The target was Gp206: MNKVTVLLERSPYRYVSVGILDNGYPDYRIQKFDEWTKRYKDMYLCDNAMQIDTAMEDFEYTKWLDPDPEVGAYRKWN

The starting nanobody, numbered sequentially along its chain, was: DVQLQASGGGSVQAGGSLRLSCVASQNDPDLQLYGWYRQVPGSQRERVALIDDSGTEYAGSVEGRFTISRDNAKNSIYLQMNNLKPEDSAVYYCRAYGDGDYWGQGTQVTVSS

Backbone model:
């Protein structure tokens, strides 16, 4: 069972490490909160530390990676 | 709560070396990704180096000259800076991610020609 470590949270997104891949590298992911299931779901699987750090530094880059940026938090709640 | 303390900055002539240290206030096994960043007043902060369990990453401008390293026994990361140039002058900040996002207070590096 993989431990989820939350590196940064910027609603509706969170940036996580979910363990170690078979090649020994950390498994970095960007997740998005899904209002229907009340769970975070994987949105983007990062290749390396540089990629996830770039997304954490640049919220517009994170939104650009999101295939459905208007689904979820914008329309339902504030 | 983890606190980071950066040190090791100073003034050197071009071509010189400095070693920056960043000490975490406690051993936190959730800390996984560490970095050094730098900022010149009036400019955006620039990523310099990253380290995690898979290895290291560097900005192109410092690759081959700077080395980031980690000593888990001392809860510390380091930045060895060799062949320093005036362009490297900045305030250097360490950062750690792991169950939170933590920054050090910065240490000034000044390189004169």
């Amino acid at each position: 069972m993989n431990k989820v470590t939350v590196l940064l949270e910027r609603s509706p997104y969170r940036y996580v490490s979910v363990g170690i891949l078979d090649n020994g590298y950390p498994d970095y992911r960007i997740q998005k909160f899904d209002e229907w299931t009340k769970r975070y779901k994987d949105m983007y699987l990062c290749d390396n530390a540089m990629q996830i750090d770039t997304a954490m530094e640049d919220f517009e880059y994170t939104k650009w990676l999101d295939p459905d940026p208007e689904v979820g938090a914008y329309r339902k709640w504030n | 709560d983890v606190q980071l303390q950066a040190s090791g900055g100073g003034s050197v002539q071009a071509g010189g070396s400095l070693r920056l240290s960043c000490v975490a206030s406690q051993n936190d096994p959730d800390l996984q990704l560490y970095g050094w960043y730098r900022q010149v007043p009036g400019s955006q902060r620039e990523r310099v180096a990253l380290i995690d369990d898979s290895g290291t990453e560097y900005a192109g401008s410092v690759e081959g000259r700077f080395t980031i390293s980690r000593d888990n026994a001392k809860n510390s990361i380091y930045l060895q800076m060799n062949n320093l140039k005036p362009e490297d002058s900045a305030v250097y900040y360490c950062r750690a991610y792991g169950d939170g996002d933590y920054w050090g207070q910065g240490t000034q590096v000044t390189v004169s020609s």

All structures and binding changes here were predicted computationally, not observed in an experiment.

The first candidate carried Asp101→Leu in the binder's CDR3. The starting design had no reliable docked position, so Asp101 had no assignable contacts. The Leu101 form was predicted to grip the target less tightly. It could not be placed reliably either, leaving the loss unexplained, and the starting design remained the incumbent.

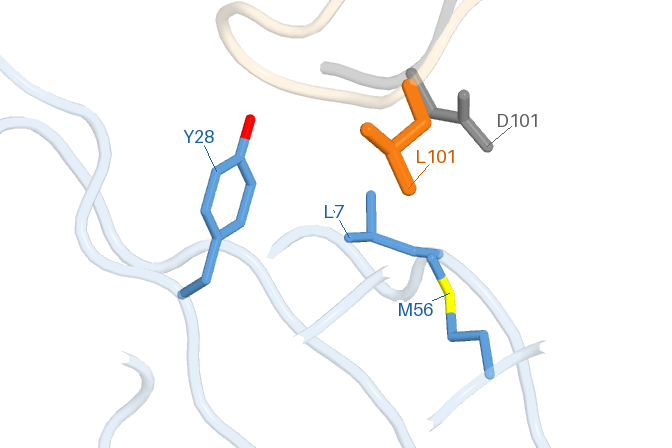
Asp101→Leu near target Leu7, Tyr28 and Met56, with the old binder overlaid on the new pose (old side chain gray, new orange, target residues blue). Each close-up shows one of several predicted models, with close polar atoms joined by dashes; some don't hold up in repeat predictions, and the text doesn't count them.

Next came Gly55→Ser in CDR2 and Asp99→Arg in CDR3, again with no known prior contacts. For this variant, binding was expected to be stronger than the incumbent's, and both mutations were kept. A defined complex emerged, with Ser55 against target Tyr25 and the Arg99 backbone hydrogen-bonded to that of target Val6. Either mutation could have helped settle the binder.

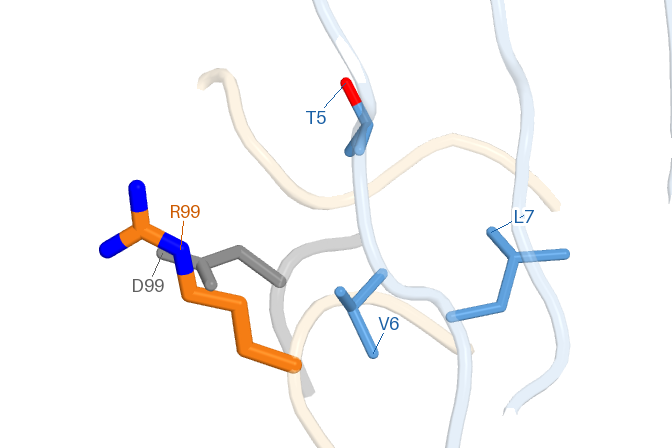
Asp99→Arg beside target Thr5, Val6 and Leu7.

Gln32→Leu changed a CDR1 residue resting on target Thr5 and Leu7, while Arg95→Lys changed a CDR3 residue salt-bridged to target Asp53 and Glu57. Relative to the incumbent, the pair made a better predicted binder and was carried forward. Leu32 kept the same partners, and Lys95 kept both bridges while no longer packing against Glu57. Binder Tyr97 gained a hydrogen bond to target Glu57, and binder Asp101 reached target Leu8. Leucine plausibly suited the greasy Leu7 better than a polar amide did, though neither mutation was tested alone.

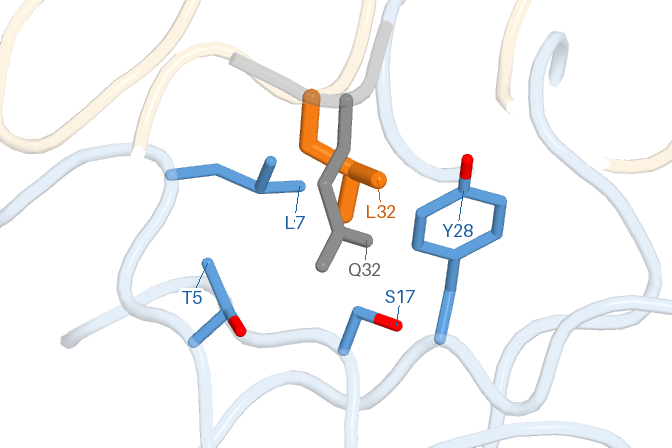
Gln32→Leu among target Thr5, Leu7, Ser17 and Tyr28.

Lys95→Arg then revisited that salt-bridging position, together with Asp101→Gly. Asp101 had touched target Leu8 and paired with Arg10, while lying near the like-charged target Glu57. For binding to the target, the combination was predicted to be detrimental, and it was dropped. No dependable pose remained. Bulkier arginine may have fitted the acidic pair less well, or glycine may have loosened CDR3.

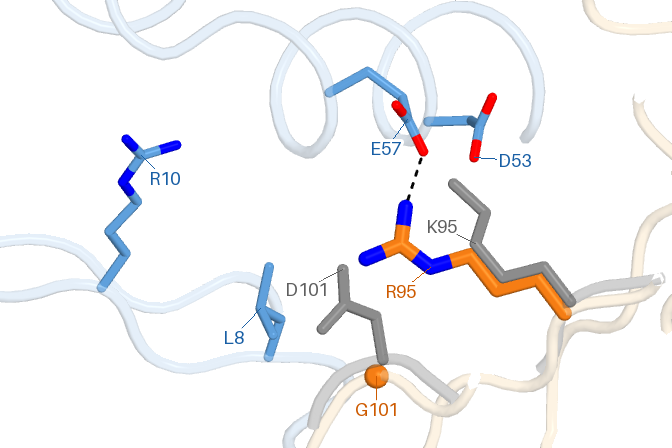
Asp101→Gly and Lys95→Arg with target Leu8, Arg10, Asp53 and Glu57.

Another candidate combined Ser55→Arg with Tyr97→Ile. Ser55 by then only grazed target Pro26, whereas Tyr97 lay against target Leu7, Leu8 and Met56 and hydrogen-bonded to Asp53 and Glu57. For modelled binding, this was very harmful, and the incumbent stayed. The variant had no trustworthy placement. Isoleucine lacks tyrosine's ring and hydroxyl, a likely cost, although Arg55 may have contributed.

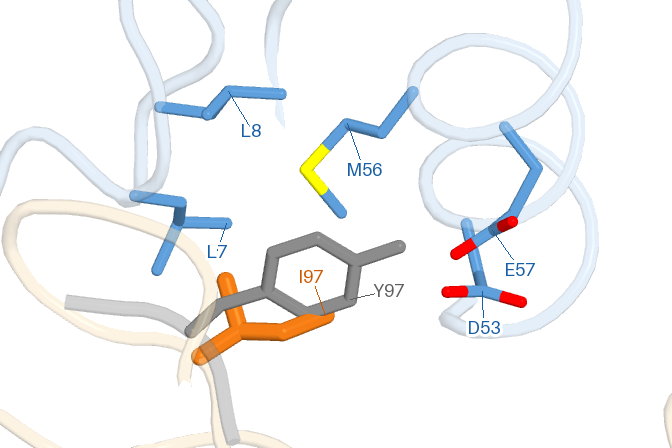
Tyr97→Ile with target Leu7, Leu8, Asp53, Met56 and Glu57.

Leu33→Glu in CDR1 and Leu50→Ala in CDR2 replaced leucines facing a target helix: both touched its Ala49, and Leu50 also met Met50 and Asp53. This form was predicted to hold the target far less tightly and was discarded. It no longer docked convincingly. Adding charge near an acidic helix and shrinking a hydrophobic contact were both plausible causes.

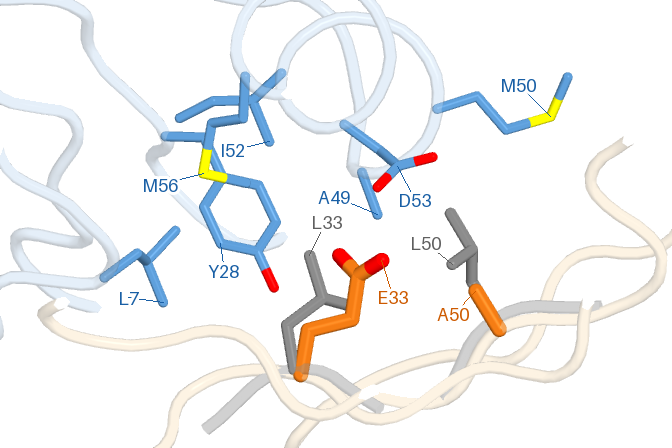
Leu33→Glu and Leu50→Ala, overlaid on the earlier pose, near target Ala49, Met50 and Asp53.

Leu32→Gln was paired with Asp52→Gln in CDR2. Leu32 had covered target Thr5 and Leu7, and Asp52 had hydrogen-bonded to target Tyr28. Expected binding was much weaker than the incumbent's, so neither was kept. The pose became uncertain. An earlier design had docked with Gln32, which suggested that losing aspartate's short hydrogen-bond acceptor added to the damage.

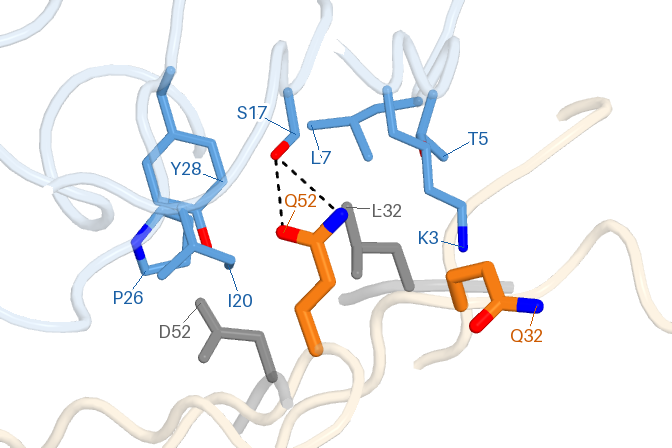
Asp52→Gln and Leu32→Gln near target Thr5, Leu7, Pro26 and Tyr28.

Tyr34→Met altered a CDR1 residue with no consistent target contact. Relative to the incumbent, it made a better binder in the model and was adopted. Met34 made no lasting contact either. Binder Arg99 gained packing on target Val6, while Tyr97 and Asp101 left target Leu8 and Asp101 lost its bridge to target Arg10. These shifts did not readily explain the gain, which may have come indirectly through loop shape.

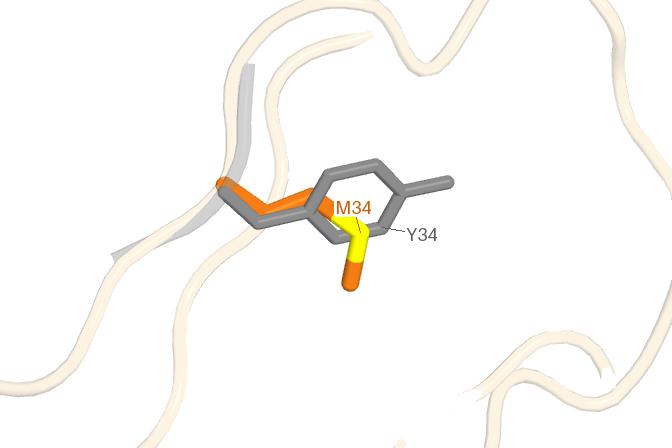
Tyr34→Met, with no target residue close enough to draw.

Asp30→Ile and Gly100→Ser followed. Asp30 in CDR1 had brushed target Thr5, and Gly100 in CDR3 had shared a backbone hydrogen bond with target Leu7. For predicted binding, the pair proved strongly detrimental and was rejected. With no reliable complex to inspect, it was unclear whether the new hydrophobe or the altered CDR3 was responsible.

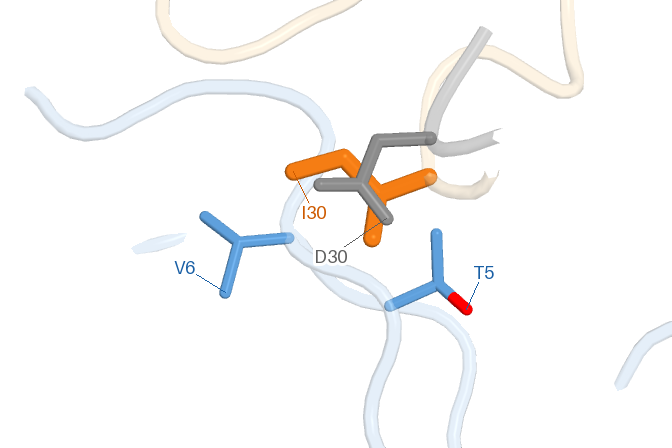
Asp30→Ile, overlaid on the earlier pose, beside target Thr5 and Val6.

Pro29→Lys changed a CDR1 residue without a steady partner, and Gly98→Asp a CDR3 residue whose backbone bonded to that of target Leu7. For computed binding, this was beneficial, and both joined the incumbent. Lys29 found no steady partner either, and Asp98 retained the backbone bond. The contacts offered no explanation, though replacing proline and glycine can change which shapes loops prefer.

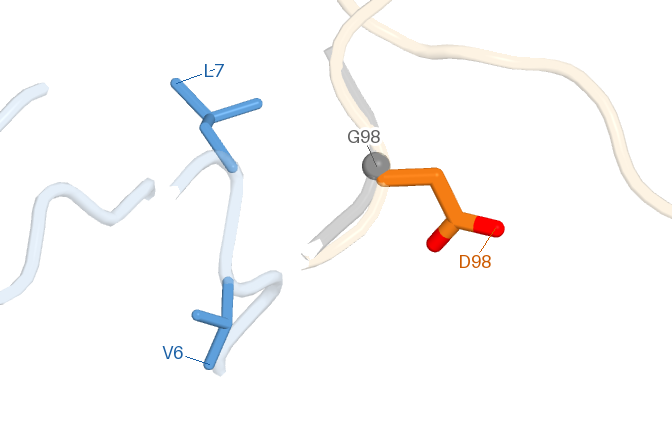
Gly98→Asp beside target Val6 and Leu7.

Then came Ser54→Val in CDR2 with Arg99→Gly. Ser54 had hydrogen-bonded to the target's Gly24 backbone and leaned on Tyr25. Arg99 had made backbone bonds to target Val6 and Leu7, packed against Val6 and salt-bridged Glu9. This form was predicted to grip about as tightly, so the incumbent stood. Val54 still met Tyr25, and Gly99 preserved the backbone bonds, suggesting that these mattered more than the lost side-chain interactions.

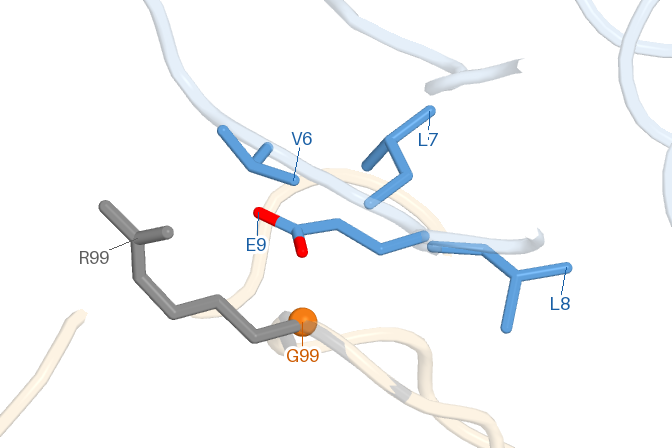
Arg99→Gly along target Val6, Leu7, Leu8 and Glu9.

Leu31→Ile in CDR1 was tried with Asp101→Ala. Leu31 had no regular target contact, and Asp101 still sat near target Glu57. Binding was expected to be stronger than the incumbent's, and both were retained. Ile31 stayed off the interface, Ala101 lightly touched target Leu8, and binder Asp98 lost its backbone bond to target Leu7. Relief of charge repulsion may have helped, but leucine and glycine had also removed that charge in losing candidates, so side-chain size, context or Ile31 could have mattered too.

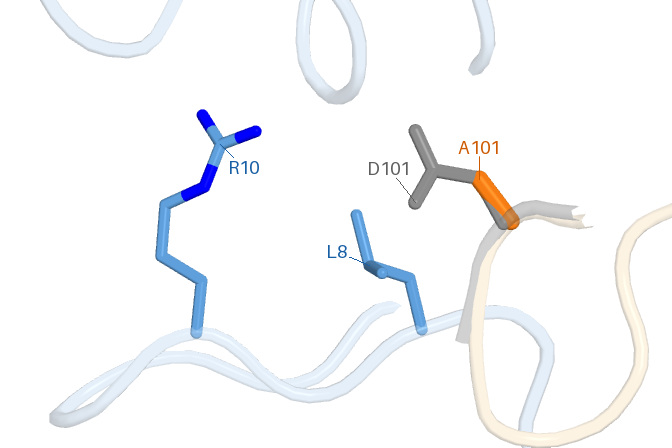
Asp101→Ala near target Leu8 and Arg10.

Leu32→Val and Asp52→Ser shortened two residues that now both rested on target Pro26 and Tyr28. Leu32 also covered target Thr5 and Leu7, and Asp52 hydrogen-bonded to Tyr28. Relative to the incumbent, they made a poorer predicted binder and were dropped. Val32 reached only Thr5, Ser52 merely skimmed its partners, and binder Ser54 left target Tyr25. The binder's own Glu57 gained contacts with target Asn48 and Ala49, apparently too little to offset the thinner packing on the strands.

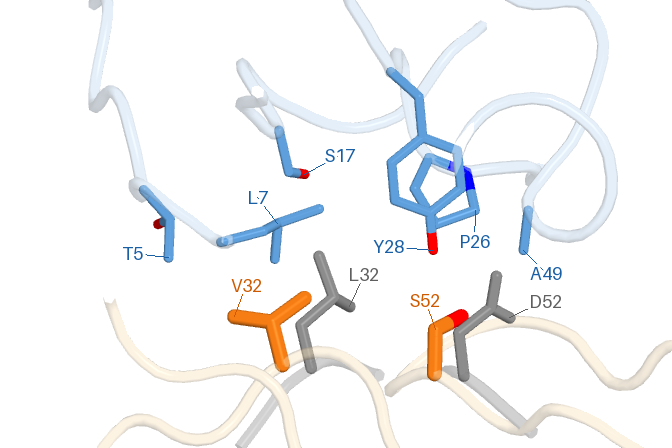
Leu32→Val and Asp52→Ser near target Thr5, Leu7, Pro26 and Tyr28.

Leu50→Tyr and Lys95→Arg enlarged residues facing the helix, where Leu50 had contacted target Ala49, Met50 and Asp53, and Lys95 had bridged Asp53 and Glu57. For binding, the pair was modelled as severely detrimental and was not kept. Tyr50 touched and hydrogen-bonded to Asp53 but missed Ala49 and Met50, while Arg95 bridged only target Glu57. Binder Leu32 also lost target Thr5, despite some new packing elsewhere. The larger side chains probably fitted the helix poorly, though their effects could not be separated.

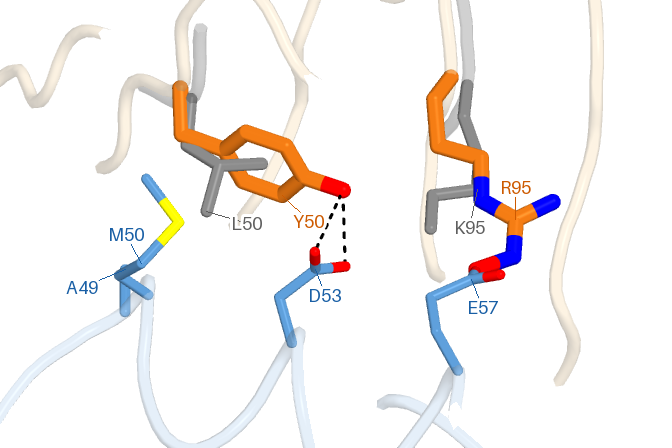
Leu50→Tyr and Lys95→Arg with target Ala49, Met50, Asp53 and Glu57.

Tyr97→Gly came with Ala101→Ser. Tyr97 had lain on target Leu7 and Met56 while hydrogen-bonding to Asp53 and Glu57, and Ala101 had just reached target Leu8. For predicted binding, this was very harmful, leaving the incumbent in place. Gly97 scarcely contacted Leu7 and Met56. Ser101 hydrogen-bonded to target Glu57, Lys95 packed against that residue, and Asp98 regained its backbone bond, but these seemingly could not replace the tyrosine.

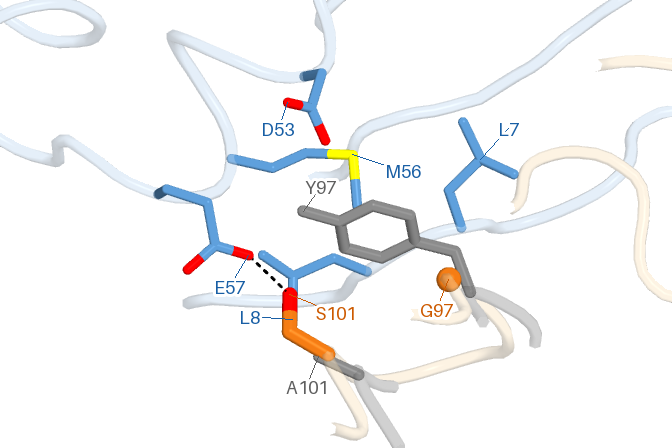
Tyr97→Gly and Ala101→Ser with target Leu7, Leu8, Asp53, Met56 and Glu57.

Gly100→Phe replaced the glycine whose backbone bonded to target Leu7. The Phe100 form was predicted to grip roughly as tightly and was not adopted. It lost that bond and only grazed target Leu7 and Leu8, while binder Arg99 gained a backbone bond to target Glu9, perhaps in compensation. Glycine thus appeared dispensable here.

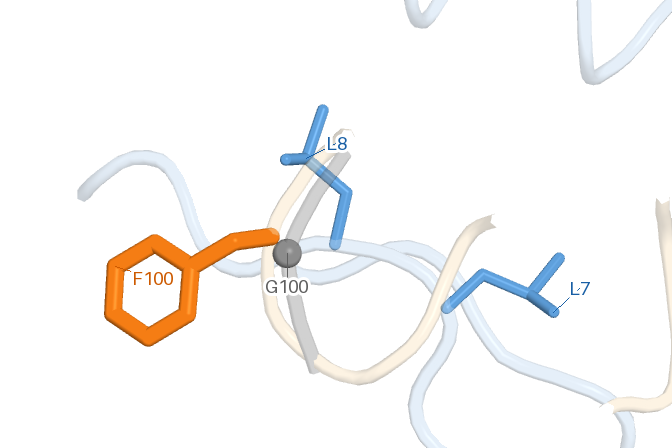
Gly100→Phe beside target Leu7 and Leu8.

The best design overall, predicted to bind far better than the start and with a confidently modelled interface, carried Pro29→Lys, Leu31→Ile, Gln32→Leu, Tyr34→Met, Gly55→Ser, Arg95→Lys, Gly98→Asp, Asp99→Arg and Asp101→Ala: DVQLQASGGGSVQAGGSLRLSCVASQNDKDILLMGWYRQVPGSQRERVALIDDSSTEYAGSVEGRFTISRDNAKNSIYLQMNNLKPEDSAVYYCKAYDRGAYWGQGTQVTVSS

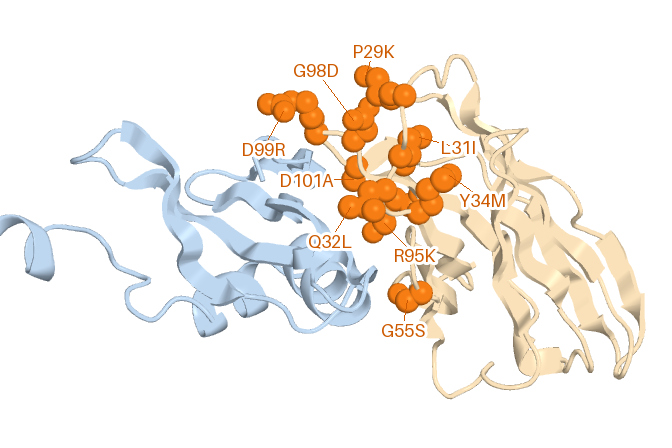
The final complex, with the target pale blue, the binder pale orange and side chains that differ from the start as orange spheres.

The predictions favored a binder engaging both the target's acidic helix and its strands. At the helix, that meant lysine at binder position 95 and tyrosine at 97 for target Asp53 and Glu57, and leucine at 50 against target Ala49 and Met50. Framework Tyr37 and Arg47, never varied, also engaged target Asp53. On the strands, they favored leucines at 32 and 33 over target Leu7, aspartate at 52 for target Tyr28, small residues at 54 and 55 against target Tyr25, and a CDR3 backbone around 99 and 100 paired with target Val6 and Leu7, where side-chain identity seemed less important. Methionine at 34 helped without direct contact, and alanine fitted at 101. The changes to avoid, all inferred from paired mutations, were removing Tyr97, returning to arginine at 95, shrinking or enlarging Leu50, replacing Asp52, shortening Leu32, and making 32 or 33 polar.